Student: The target is a DUF6968 domain-containing protein from an unclassified Acidovorax.

Target sequence: MATSSFIAYRSIYAVSQDGGSRMVCLSIGAPYQMSQDEWACAVGLSGLHENLHDIHAADSWQALQLAAQFIRKLLGYFVEEGGKLYWPSPDVEIALQELFPYTTGPRNGP

Starting minibinder sequence: NKKAVSEEANDFELDLSLFLSQAKKFSPSPRKLAEAFAKNAKEIKKNPKLMKRARKIIKAFFLSKASQ

Co-folded model of the target and the binder:
Amino acid sequence: MATSSFIAYRSIYAVSQDGGSRMVCLSIGAPYQMSQDEWACAVGLSGLHENLHDIHAADSWQALQLAAQFIRKLLGYFVEEGGKLYWPSPDVEIALQELFPYTTGPRNGP
Amino acid sequence: NKKAVSEEANDFELDLSLFLSQAKKFSPSPRKLAEAFAKNAKEIKKNPKLMKRARKIIKAFFLSKASQ
């Protein structure tokens, strides 16, 4: 697998509204400097979106954070359109907060 | 409800940050649109219909640039 260059990697299953099922690999690369005031961070969502453009920001901290948030946004759109996400043990559906816990805490209903 | 509206507004701020970041690498038209949304963010957030419309435009941009 070509995941050795990533600093973070995770596999999940995605089921589209029409029933199509596939493995989706989330990945984030190490931020790298493009120029004096420009950093980039590779992102991957192989299986759902191929060949994503790197995320650019003014520094490495922002590039990394925006990369993770971009993956969250794309997965959010998939769920919004009726898709569902599962752990590799497909009995349990994933809520996005489980993949991105630092963005929002779990909500407990009354 | 107030909580749902507040959460949508906070998520819109994230949309704006991502839109500004990604639009920089494209022609002036997407960049100017991102800057206009950011400049008018307060007014957009006050109007739920306008905010939803802006978020759909941002979503379309992200999906059109998700892959080559």

Tutor: All structures and binding outcomes here are computed predictions, not measurements.

Student: The first trial is K59L. The binder's Lys59, in helix 3, rests against target Tyr77 and forms salt bridges with Glu80 and Glu81. What happens?

Tutor: It gives a predicted loss, so the starting design remains the reference, the best design so far. The variant cannot be placed reliably on the target. Leucine is nonpolar, so the likely cost is the charge pairing with those glutamates.

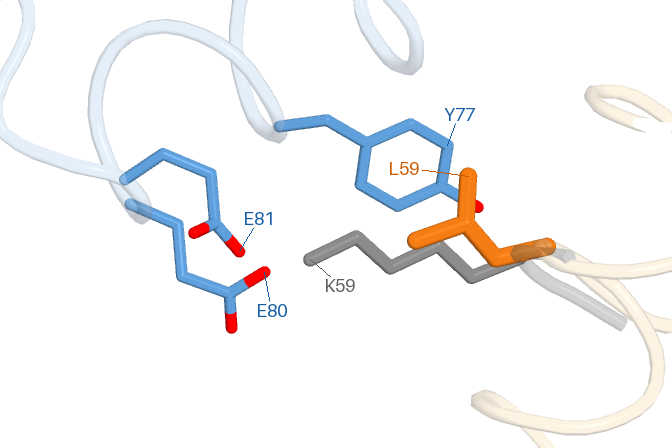
K59L is overlaid on the reference pose, with the old side chain gray, the new one orange, and target Tyr77, Glu80 and Glu81 blue. Dashes in these pictures mark polar contacts in a single prediction; the description keeps to bonds found in a majority of the models.

Student: What about N10S, D11E and K65Y together? In helix 1, binder Asn10 has no lasting contact and Asp11 pairs with target Lys73. In helix 3, Lys65 grazes target His53.

Tutor: That is a large predicted gain, and this becomes the reference. Glu11 bridges to both target Arg72 and Lys73, Tyr65 lies against target His53, and Ser10 stays out of contact. Glutamate's extra reach and tyrosine's broad ring may both help, but their effects are not separated.

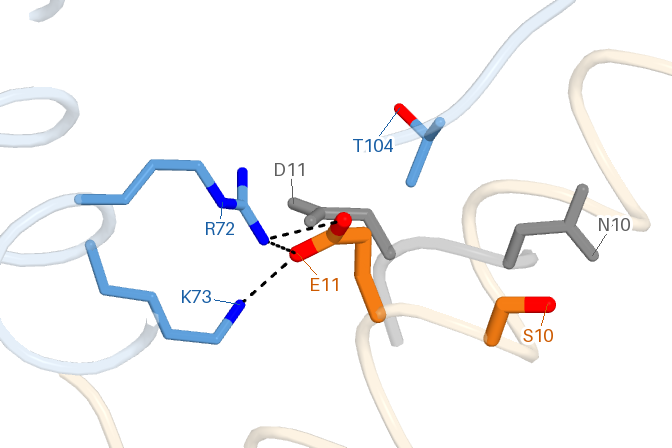
D11E and N10S are shown with target Arg72, Lys73 and Thr104.

Student: Next come L18I, K24R, K25Y and S64E. In helix 1, Leu18 touches target Leu66 and Phe70, while Lys25 pairs with target Glu38 and leans on His56. Binder Lys24 and Ser64 make no consistent contact.

Tutor: The combination outperforms in silico and is carried forward. Ile18 meets target Gln69, Phe70 and Lys73, and Arg24 takes over the salt bridge to Glu38. Tyr25 hydrogen-bonds to Glu38 and His56 while resting on the histidine, and binder Glu64 stays free. Sharing that patch between a charged group and a polar ring may help, though no replacement alone earns the credit.

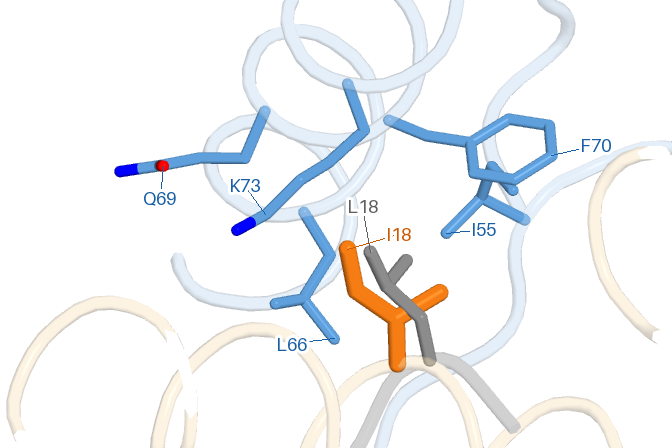
L18I is shown among target Ile55, Leu66, Gln69, Phe70 and Lys73.

Student: In this reference, binder Tyr65 lies against target His53 and Phe70. How does Y65R fare?

Tutor: It is about level in silico, and the reference keeps tyrosine. Arginine still rests on His53 and hydrogen-bonds to it, perhaps offsetting the missing Phe70 contact.

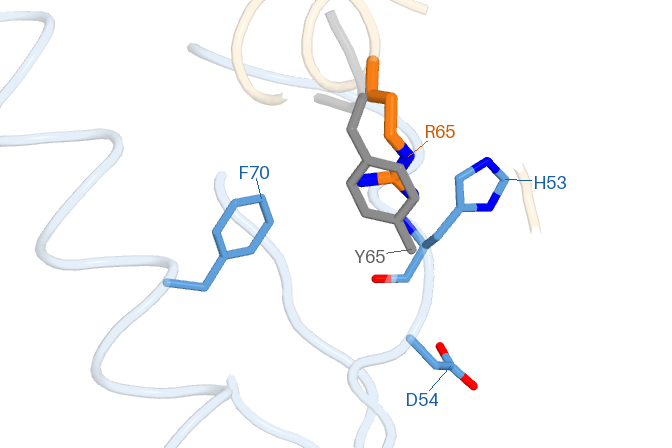
Y65R is shown beside target His53, Asp54 and Phe70.

Student: And E11I with K59S? Binder Glu11 pairs with target Arg72 and Lys73, while binder Lys59 touches Tyr77 and pairs with Glu80.

Tutor: They are predicted to destabilize the complex greatly, and no dependable binding arrangement emerges. Removing complementary charges from both contacting helices is a plausible cause.

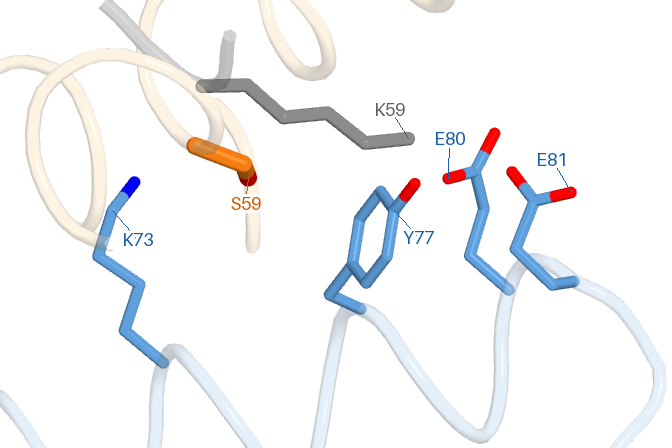
K59S is shown with target Lys73, Tyr77, Glu80 and Glu81.

Student: The next trial combines K3M, Y25E, L63V and A66S. Binder Lys3 brushes target Gly109 and Pro110, and Tyr25 engages target Glu38 and His56. In helix 3, Leu63 touches target Tyr77, and Ala66 sits against target His49 and Leu74.

Tutor: This set underperforms in silico and is dropped. Met3 has no lasting contact. Glu25 touches His53 and keeps the hydrogen bond to His56, but not to Glu38. Val63 only skims His49 and Tyr77, and Ser66 meets target Leu52. An acid near Glu38 or thinner packing from helix 3 could be responsible.

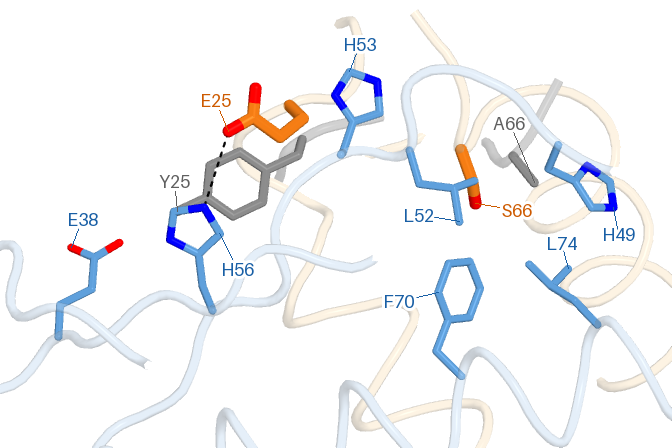
A66S and Y25E are shown with target Glu38, His49, Leu52, His53, His56 and Leu74.

Student: Binder Leu14, in helix 1, nestles against target Gln69 and Lys73. What does L14F do?

Tutor: It brings a large predicted loss. Phenylalanine keeps those neighbours, but binder Ile18 loses Phe70, Arg24 loses its bridge to Glu38, and Tyr25 loses its hydrogen bond to His56. The bulkier ring probably disturbs how the rest of the helix sits.

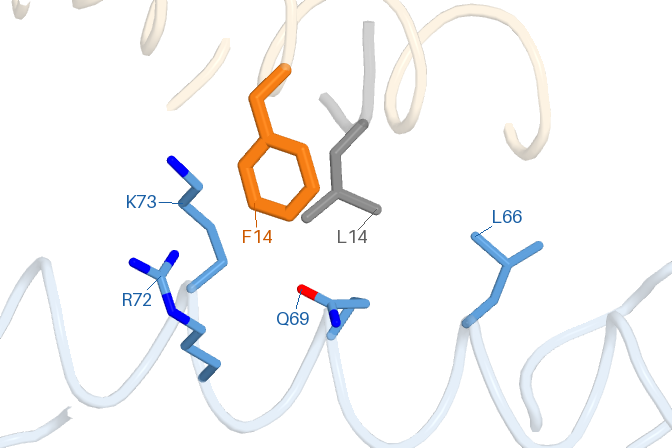
L14F is shown against target Leu66, Gln69, Arg72 and Lys73.

Student: How about E7R, E11Y and Q22K, all in helix 1? Glu7 has no regular partner, Glu11 pairs with target Arg72 and Lys73, and Gln22 touches target Ile55 and hydrogen-bonds to the His56 backbone.

Tutor: The variant underperforms badly in silico, with no trustworthy placement from which to read contacts. Each replacement makes the binder more positive, which may suit the target's basic patch poorly.

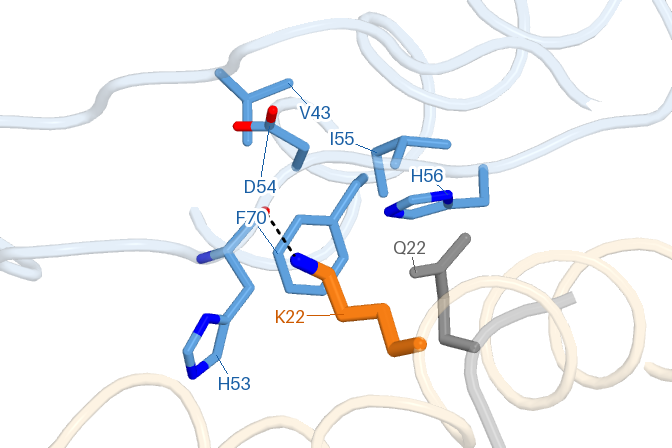
Q22K is shown near target His53, Asp54, Ile55, His56 and Phe70.

Student: I18L restores the starting residue where binder Ile18 touches target Gln69, Phe70 and Lys73. What is the result?

Tutor: A predicted loss, so isoleucine stays. Leucine contacts target Leu66 and Phe70, while binder Leu14 loses its packing and Arg24 its salt bridge. These isomers differ in branching, so shape probably matters here as well as hydrophobicity.

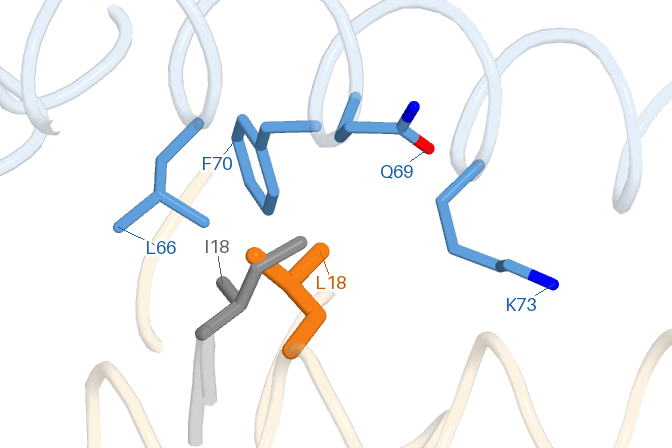
I18L is shown with target Leu66, Gln69, Phe70 and Lys73.

Student: What of E11K with L63N? Binder Glu11 bridges to target Arg72 and Lys73, and binder Leu63 rests on Tyr77.

Tutor: The predicted loss is large, and the binder's position becomes uncertain. Lysine would face like charges, and asparagine would offer the tyrosine less nonpolar surface. Either could contribute.

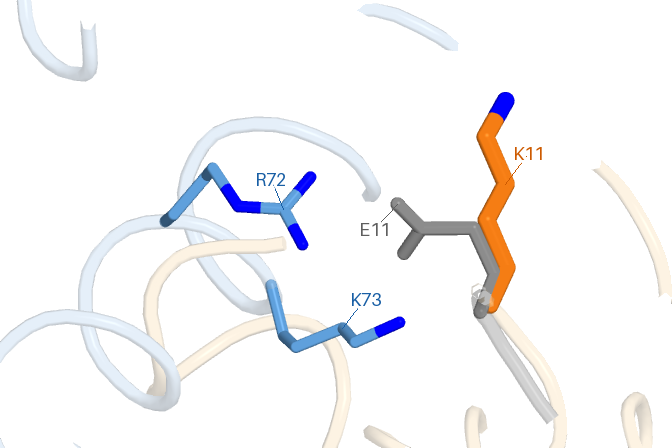
E11K is overlaid on the reference pose beside target Arg72 and Lys73.

Student: Binder Phe62, in helix 3, lies against target Phe70 and Tyr77. How does F62L compare?

Tutor: It is predicted to stabilize the complex and becomes the reference. Leu62 keeps only Tyr77, but binder Ser17 and Ile18 now reach target Leu66, and Gln22 reaches Phe70. Some other contacts go, including binder Tyr65 against His53. The smaller side chain may let helix 1 settle more favorably onto the hydrophobic patch.

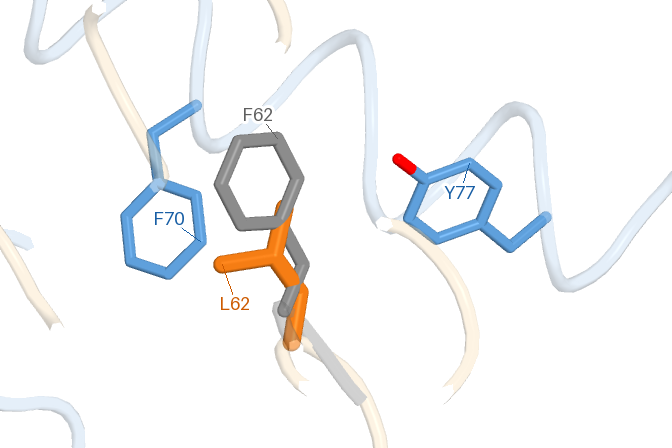
F62L is shown beside target Phe70 and Tyr77.

Student: Next are E7K, S17A and K59G. Binder Glu7 grazes target Pro106, Ser17 touches target Leu66, and Lys59 engages target Tyr77, Glu80 and Glu81.

Tutor: Together they cause a large predicted loss. Lys7 has no lasting partner, Ala17 only brushes Leu66, and Gly59 hardly reaches Tyr77. Losing the salt bridges fits the other trials at position 59, and glycine may also weaken the helix, though the other replacements could share the blame.

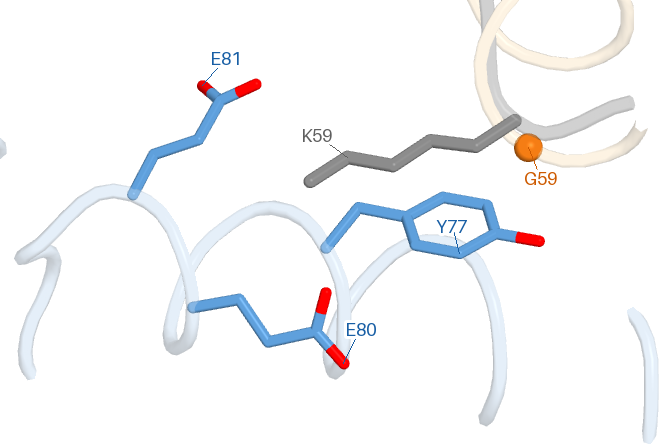
K59G is shown with target Tyr77, Glu80 and Glu81.

Student: What about E11Y alone? Binder Glu11 pairs with target Arg72 and Lys73, and also has a backbone hydrogen bond with Lys73.

Tutor: It is predicted to destabilize the complex severely. Tyrosine instead meets target Pro106 and hydrogen-bonds to the backbone of target Arg107. Those contacts apparently cannot make up for the charge pairing.

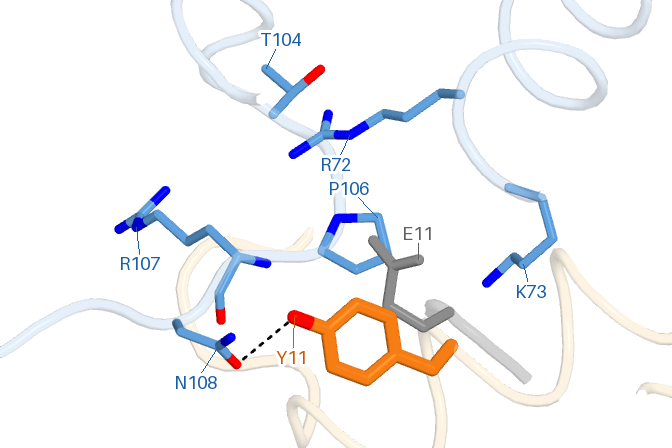
E11Y is shown with target Arg72, Lys73, Pro106 and Arg107.

Student: Then come I18L, R24K and L62F. Binder Ile18 touches target Leu66, Gln69, Phe70 and Lys73, Arg24 engages target Glu38 and His56, and Leu62 touches target Tyr77.

Tutor: These reversions underperform by a wide margin in silico, and the binder shifts. Leu18 lacks the Gln69 contact, Lys24 holds no partner, and Phe62 regains Phe70. The single trials already favor Ile18 and Leu62. Arginine's broader charged group may matter too, but it is not tested alone.

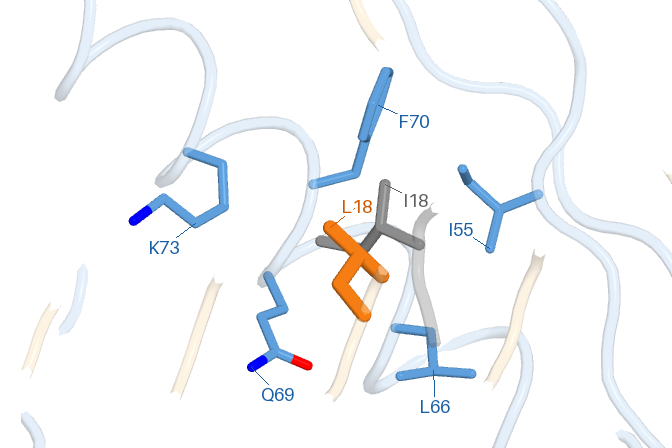
I18L is shown among target Ile55, Leu66, Gln69, Phe70 and Lys73.

Student: Binder Leu14 now touches target Gln69. What follows from L14K?

Tutor: A large predicted loss follows. Lysine lands near target Arg72, the binder moves, and its Ser17 and Ile18 leave target Leu66. Repulsion between positive charges is a likely cause.

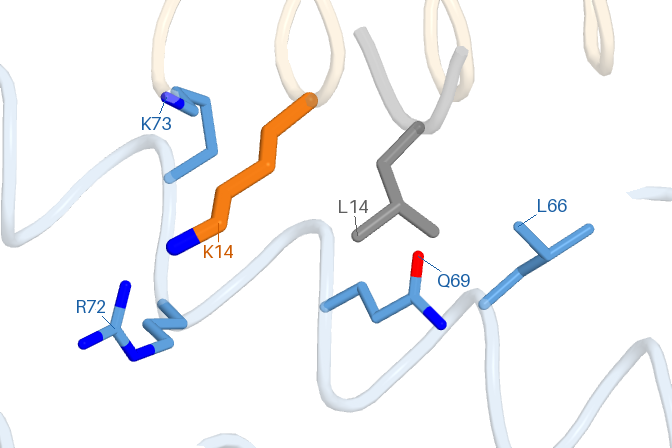
L14K is shown near target Leu66, Gln69, Arg72 and Lys73.

Student: Binder Arg55, in helix 3, sits close to the similarly charged target Lys73. What does R55L do?

Tutor: It underperforms sharply in silico, so arginine stays. Leucine makes no lasting contact, and binder Glu11 loses its bridge to Arg72 and its backbone hydrogen bond with Lys73. Arg55 might help position nearby side chains, but its own target contact does not explain the result.

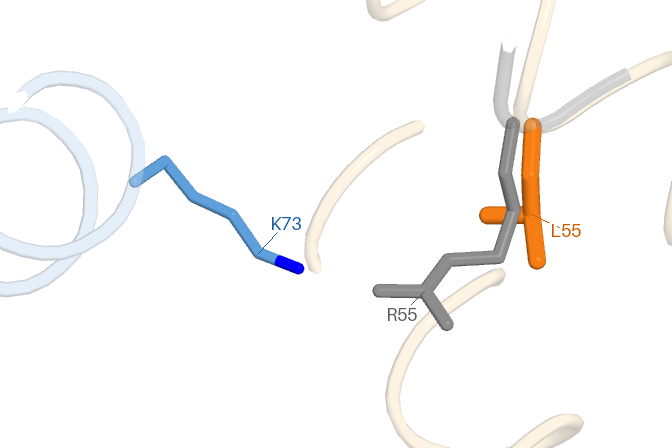
R55L is shown beside target Lys73.

Student: And Q22I with A34L? Binder Gln22 now touches target Phe70 and hydrogen-bonds to the backbone of target Asp54. Ala34, in the binder's helix 2, has no regular target contact.

Tutor: The pair yields a predicted gain and becomes the reference. Ile22 lies against target Ile55 and Phe70, while Leu34 stays off the interface. Binder Ser21 makes a backbone-to-backbone hydrogen bond with His56, and Tyr65 bonds to the His53 backbone, although packing against target Leu66 fades. Isoleucine plausibly suits its nonpolar neighbours, but an indirect effect of Leu34 remains possible.

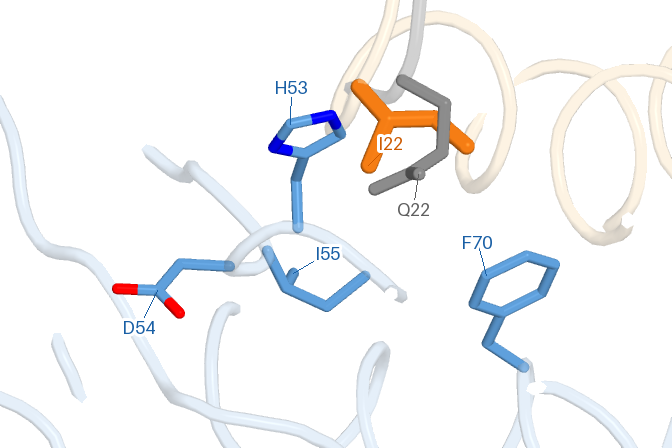
Q22I is shown with target His53, Asp54, Ile55 and Phe70.

Student: Binder Tyr25 rests against target His53 and His56 and hydrogen-bonds to the latter. How does Y25W fare?

Tutor: It is predicted to destabilize the complex. Tryptophan keeps His53 but loses His56, suggesting that tyrosine's smaller ring and hydroxyl fit these histidines better.

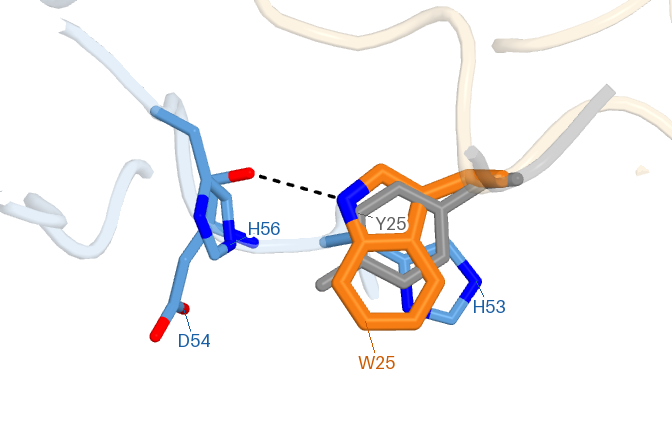
Y25W is shown beside target His53, Asp54 and His56.

Student: What about E11T, S17D and L63I? Binder Glu11 pairs with target Arg72 and Lys73, Ser17 skims target Leu66, and Leu63 touches target Tyr77.

Tutor: The outcome is a predicted loss, and the reference stands. Thr11 only brushes Lys73, and binder Leu14 loses its contact there, while Asp17 and Ile63 keep their predecessors' partners. The missing salt bridges are the likeliest cause, though this trial does not isolate them.

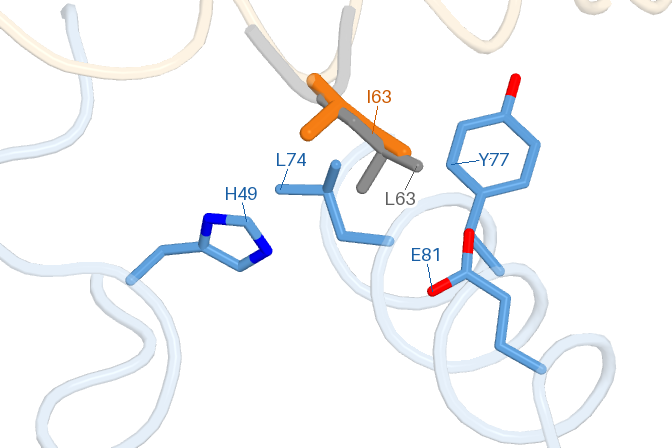
L63I is shown with target His49, Leu74, Tyr77 and Glu81.

Student: Which design comes out best overall?

Tutor: The reference that gains Q22I and A34L. It also carries N10S, D11E, L18I, K24R, K25Y, F62L, S64E and K65Y. It far outperforms the start in silico, and its interface is confidently predicted.

Final sequence: NKKAVSEEASEFELDLSIFLSIARYFSPSPRKLLEAFAKNAKEIKKNPKLMKRARKIIKAFLLEYASQ

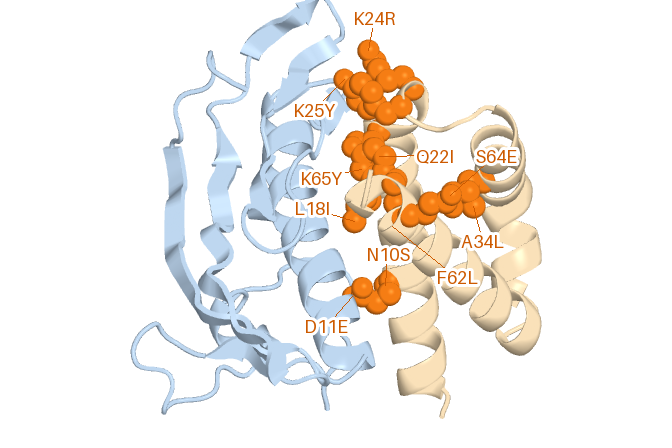
The final complex is shown with the target pale blue, the binder pale orange, and side chains that differ from the start as orange spheres.

Student: So what does this target want from a binder?

Tutor: The predictions favor a closely fitted nonpolar centre flanked by complementary charges, presented by helices 1 and 3. Binder Glu11 supplies a long acidic side chain for target Arg72 and Lys73, and Lys59 a basic one for target Glu80 and Glu81. Binder Arg24 pairs with target Glu38, though its support comes only from combined replacements.

In the centre, they favor medium aliphatic side chains: Leu14 against target Gln69 and Lys73, Ile18 and probably Ile22 around target Phe70, and Leu62 and Leu63 on target Tyr77. The target's His53 and His56 suit tyrosine at binder position 25, while position 65 accepts tyrosine or arginine.

They disfavor removing the charge at binder position 11 or 59, phenylalanine or lysine at 14, leucine at 18, tryptophan at 25 and phenylalanine at 62. They also favor keeping binder Arg55 over leucine, even though it sits beside a like charge.